# Nanobody design against a cytochrome C-type biogenesis protein

The target was the cytochrome C-type biogenesis protein of Citrobacter freundii.

Target sequence: MQGQPLLLSPQVPGDKIVSQAVIRHMLQKAIDRKSFELMAQPIVSTMLVVQPIVSTTGLTRYHEILIRIKMVDGKLIFPDTILPVAREAGLLPALDITVIEQTFRFIQSRQKSDPNSHFSINLTPDSLNKIDFLDNVFTLFRKYSIAPKRIIFEVIESDIIDNANVTDVLRALRKAGSKIAIDDFGSGASSYSRLRTLDADILKN

Starting nanobody (both chains are numbered sequentially): QVQLQESGGGLVQAGGSLRLSCAASGSIDDLDIVTWYRQAPGKQREWVATMLSPDLTAYASSVEGRFTLSRDNAKNTVYLQMNSLKPEDTAVYYCNLVVGDKKYWGQGTQVTVSS

All structures, and every judgment that binding rose, fell or held, came from computation rather than measurement.

1. L31D/K103H: no appreciable change in predicted binding. In the binder's CDR1, Asp31 kept the backbone hydrogen bond to target Arg142 but gave up the leucine's packing there. In CDR3, Lys103 had rested on target Asp135 and hydrogen-bonded to Asn136, whereas histidine only grazed them. Neither side chain seemed essential, and the starting design remained the incumbent, the best so far.

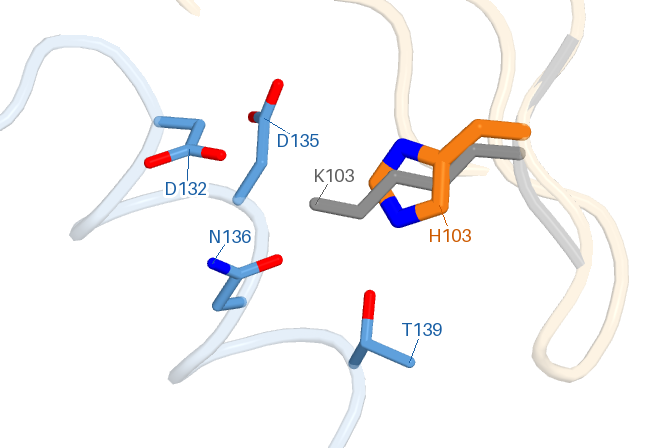
K103H near target Asp132, Asp135, Asn136 and Thr139, with the old side chain gray, the new one orange and target residues blue. Here and below, any dashes link polar atoms that lie close in one sampled model; only those that persist from model to model count as bonds in the text.

2. Our model estimated that S53K/D101L boosted binding greatly. In CDR3, Asp101's salt bridge to target Lys143 gave way to leucine packing against both Arg142 and Lys143. The long carbon stems of these basic residues may suit a nonpolar partner, although the pair of substitutions was not separated. Lys53 in CDR2 merely brushed Arg142, whose backbone hydrogen bond with binder Leu31 passed to Asp32. This candidate became the incumbent.

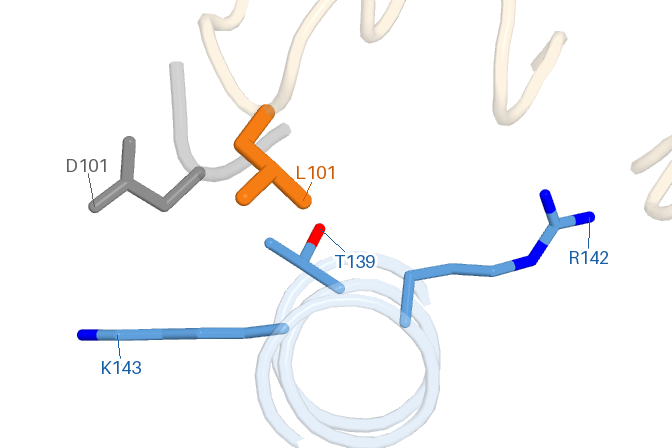
D101L beside target Thr139, Arg142 and Lys143.

3. When L52E/K103F was put into the incumbent, predicted affinity fell sharply, and the binder could not be placed reliably. Leu52 in CDR2 had lain against target Phe138 and Ala176, a nonpolar patch where a glutamate would plausibly be costly to bury. Phenylalanine also removed Lys103's polar tip, so either substitution could have contributed.

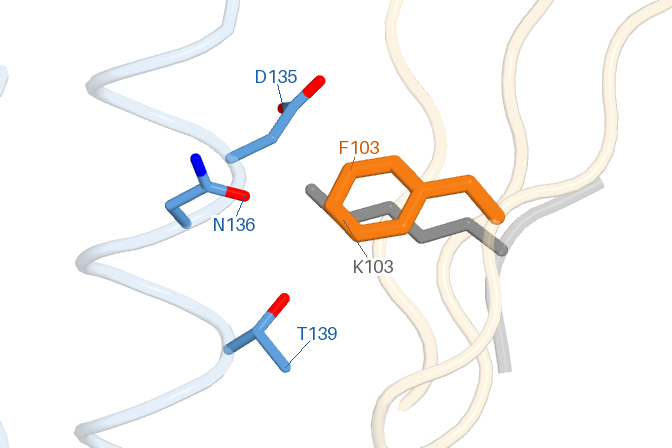
K103F, overlaid on the earlier design's pose, with target Asp135, Asn136 and Thr139.

4. With T50R/L52I/A58L applied, binding was expected to be greatly reduced, and no trustworthy pose emerged. All three sat in CDR2, where Thr50 and Leu52 had covered target Phe138 and Ala58 had touched Ala172. A long, charged arginine may not have fitted against the aromatic ring, but the substitutions could not be judged separately.

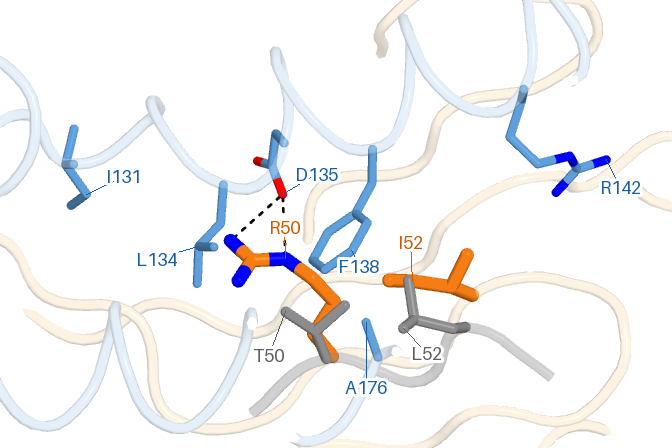
T50R/L52I with target Ile131, Leu134, Asp135, Phe138, Arg142 and Ala176.

5. T57L/K102R: a much worse binder by prediction. Position 57 in CDR2 kept its backbone hydrogen bond to target Lys175, and CDR3 position 102 made no lasting contact as either residue. Elsewhere, binder Asp32 lost its backbone bond to Arg142 and Leu52 came off Ala176. These small shifts did not readily explain so large a drop.

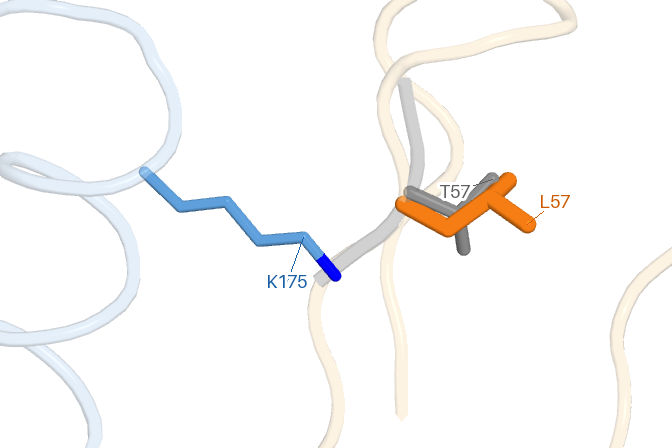
T57L beside target Lys175.

6. Our model estimated that D32N/V34L/A58L left binding about the same. Neutral Asn32 lost the aspartate's salt bridge and backbone bond to target Arg142, while position 34, also in CDR1, stayed out of contact. Leu58 reached beyond target Ala172 to Phe138 and Lys175, and Lys175 exchanged its contacts with binder Leu56 and Thr57 for a salt bridge with framework Glu64. Broader packing may have offset the lost charge pair. The incumbent stood.

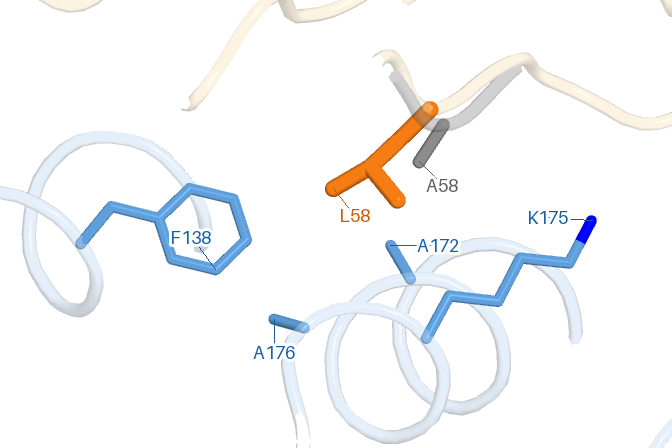
A58L among target Phe138, Ala172, Lys175 and Ala176.

7. Once D32L/L52I/L56M was introduced, predicted affinity fell steeply. Leu32 could pack on target Arg142 but could not pair with its charge. Ile52 reproduced the leucine's contacts, and Met56 in CDR2 leaned on target Ala176 instead of Lys175. The missing salt bridge was the clearest loss, although isoleucine's branching close to the backbone might also have mattered.

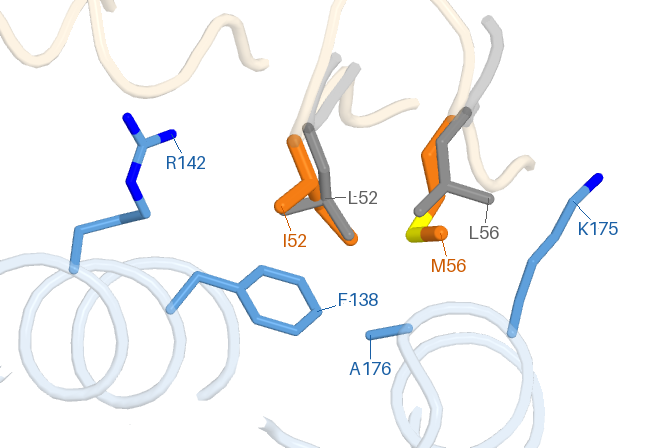
L52I/L56M with target Phe138, Arg142, Lys175 and Ala176.

8. With T35V/T57N/V98I applied, the computed binding was reduced. Val35 in CDR1 and Ile98 in CDR3 both pressed on target Asp135, and Ile98 also on Thr139, where the old side chains had made only glancing contact. Asn57 kept the backbone bond to Lys175. Crowding a carboxylate with nonpolar groups may have been unfavorable, and binder Asp32 also lost its salt bridge to Arg142.

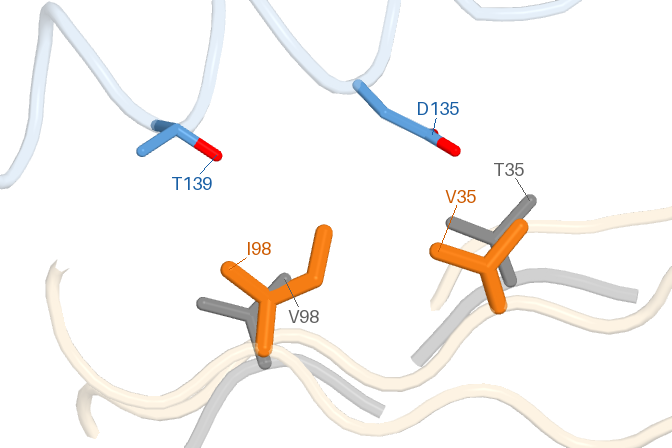
V98I/T35V beside target Asp135 and Thr139.

9. D32W/T35N: a far weaker predicted binder. Bulky Trp32 hardly met target Arg142, forfeiting both the salt bridge and the backbone bond, while Asn35 stayed as marginal to Asp135 as threonine had been. Binder Ile33 gained packing on Arg142, which apparently did not make up for the lost acid.

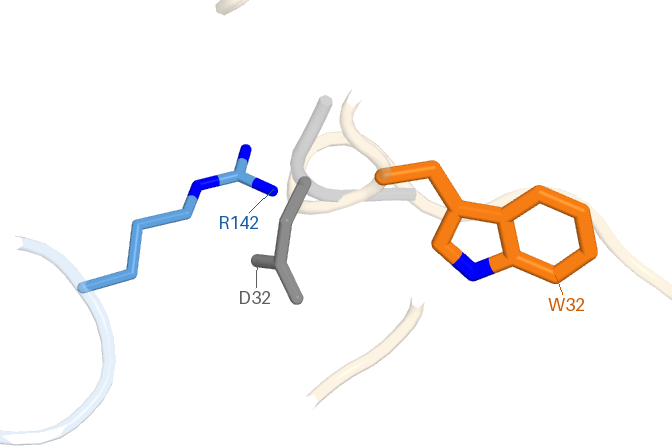
D32W beside target Arg142.

10. Our model estimated that I33R/K103L did not noticeably change binding. In CDR1, Arg33 retained isoleucine's packing on target Phe138 and added a salt bridge to Asp135, with hydrogen bonds to that residue's backbone and to Thr139. Leu103 withdrew from Asp135 and Asn136, and the backbone bonds from binder Asp32 and Leu52 to Arg142 disappeared. Gains and losses may have cancelled, and the incumbent was kept.

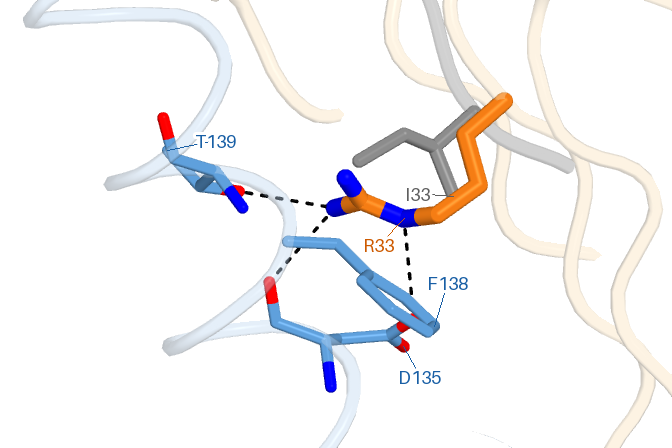
I33R with target Asp135, Phe138 and Thr139.

11. When A58L/G100D went into the incumbent, predicted affinity rose. As in candidate 6, Leu58 spanned target Phe138, Ala172 and Lys175, and binder Glu64 paired with Lys175 in place of the Leu56 and Thr57 contacts. This time Asp32 was still present. Position 100 in CDR3 had no stable contact before or after, so fuller nonpolar packing at 58 was the likelier cause. Both substitutions were carried forward.

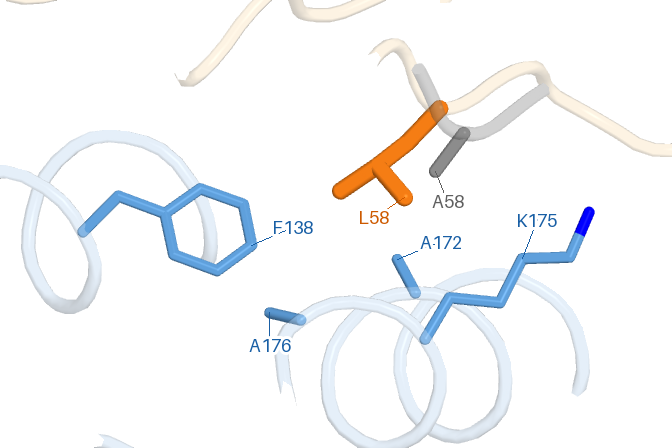
A58L with target Phe138, Ala172, Lys175 and Ala176.

12. With D30G/L56T/V98N applied, modelled binding was enhanced. Val98 had only skimmed target Asp135 and Thr139, whereas Asn98 hydrogen-bonded to Thr139, suggesting that this polar spot suited an amide. Neither Gly30 in CDR1 nor Thr56 engaged the target. Binder Thr57 regained its backbone bond to Lys175, while those from Asp32 and Leu52 to Arg142 lapsed. The three substitutions entered the incumbent together, with none tested alone.

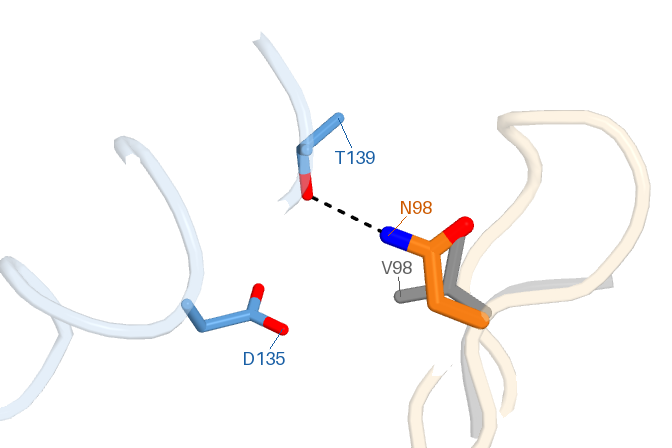
V98N beside target Asp135 and Thr139.

13. T57L/V99D: essentially no change in predicted binding. Leu57 kept the bond to target Lys175, as a main-chain interaction would allow, and CDR3 position 99 remained off the interface. The incumbent stayed. This tolerance suggested that T57L alone did not account for candidate 5, though the background now differed.

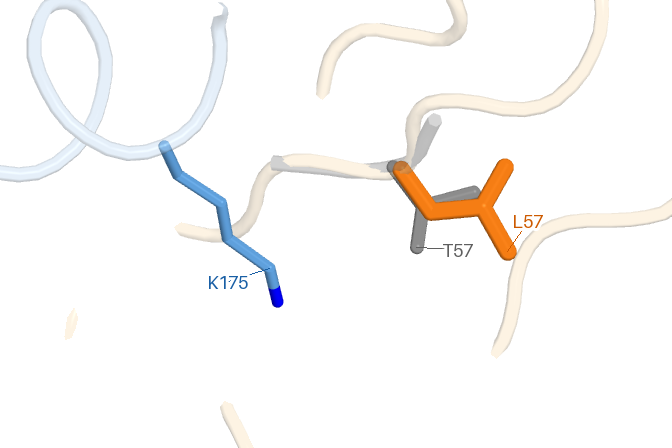
T57L next to target Lys175.

14. Our model estimated that D32F/L52I/L101V diminished binding. Phe32 scarcely reached target Arg142, against which aspartate had packed and formed a salt bridge. Ile52 added target Ala176 to its Phe138 contact, and Val101 added Thr139 to Lys143. The extra packing apparently could not replace the charge pair, though D32F was not isolated.

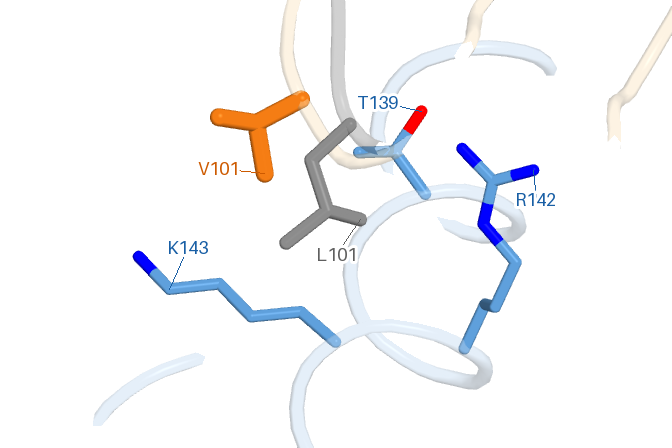
L101V with target Thr139, Arg142 and Lys143.

15. After L52F/T57L/N98D was introduced, predicted affinity roughly held. The larger Phe52 extended from target Phe138 to Phe141 and Arg142, so there appeared to be room for a ring. Leu57 lost the bond to Lys175 and Asp98 the bond to Thr139, while binder Thr35 and Lys103 gained hydrogen bonds to Asp135 and Thr139, respectively. The exchange did not displace the incumbent.

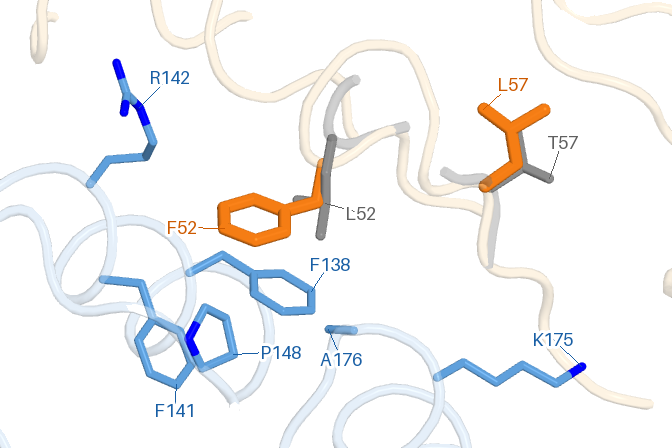
L52F/T57L with target Phe138, Phe141, Arg142, Pro148, Lys175 and Ala176.

16. With I33A/T50V/Y59L applied, binding was predicted to be maintained. The small Ala33 left target Phe138, while Val50 covered both Phe138 and Leu134, perhaps in compensation. Leu59 in CDR2 lost only a faint contact with Arg171. In the binder's framework, Tyr37 gained a hydrogen bond to Asp135, and Arg45 and Trp47 gained packing on Ile131 and Val169, respectively. The substitutions were not retained.

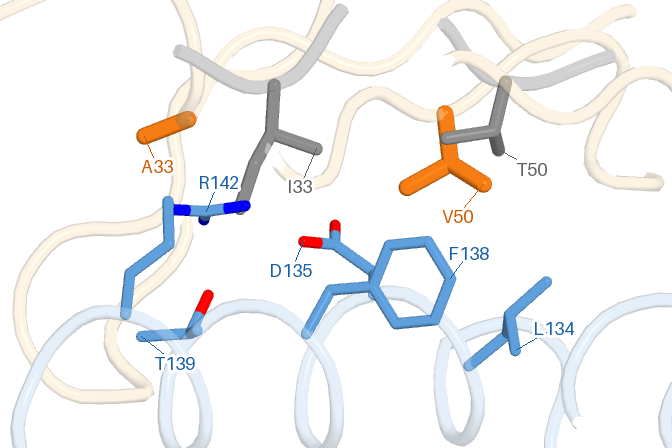
T50V/I33A with target Leu134, Asp135, Phe138, Thr139 and Arg142.

Candidate 12 was the best overall, carrying D30G/S53K/L56T/A58L/V98N/G100D/D101L. It was predicted to bind far better than the starting design, with a confidently modelled interface.

Final sequence: QVQLQESGGGLVQAGGSLRLSCAASGSIDGLDIVTWYRQAPGKQREWVATMLKPDTTLYASSVEGRFTLSRDNAKNTVYLQMNSLKPEDTAVYYCNLNVDLKKYWGQGTQVTVSS

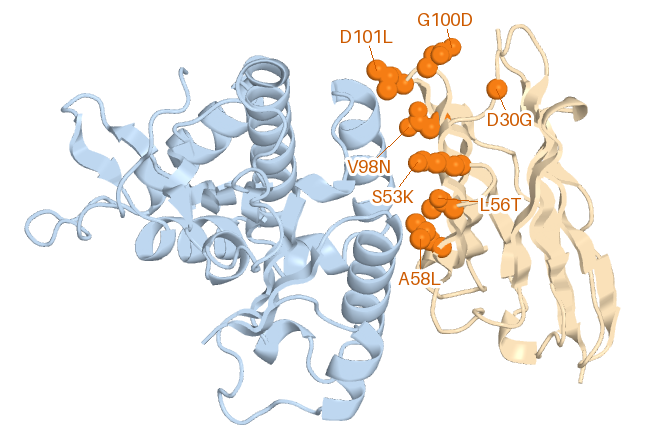
The final complex, with the target pale blue, the binder pale orange and side chains that differ from the start as orange spheres.

On this largely helical site, the predictions favored nonpolar cover over target Phe138 and Ala172, supplied by binder Ile33, Thr50, Leu52 and Leu58, with framework Trp47 on Leu134 and Ala172 and Tyr37 on Ile131. Around that core, they favored an acid at binder position 32 for target Arg142, leucine at 101 against Lys143, and asparagine at 98 for Thr139. Binder Ser61 and Glu64 supplied polar partners for target Asp168 and Arg171. Lys103 paired with target Asp135 and Asn136, but appeared replaceable.

The predictions disfavored hydrophobic replacements for binder Asp32, charged residues at 50 or 52, and added nonpolar bulk at 35 and 98 beside target Asp135. Isoleucine at 52 appeared only in candidates predicted to be weaker, whereas phenylalanine there and valine at 50 were tolerated. Every candidate combined substitutions, so these preferences remained inferences.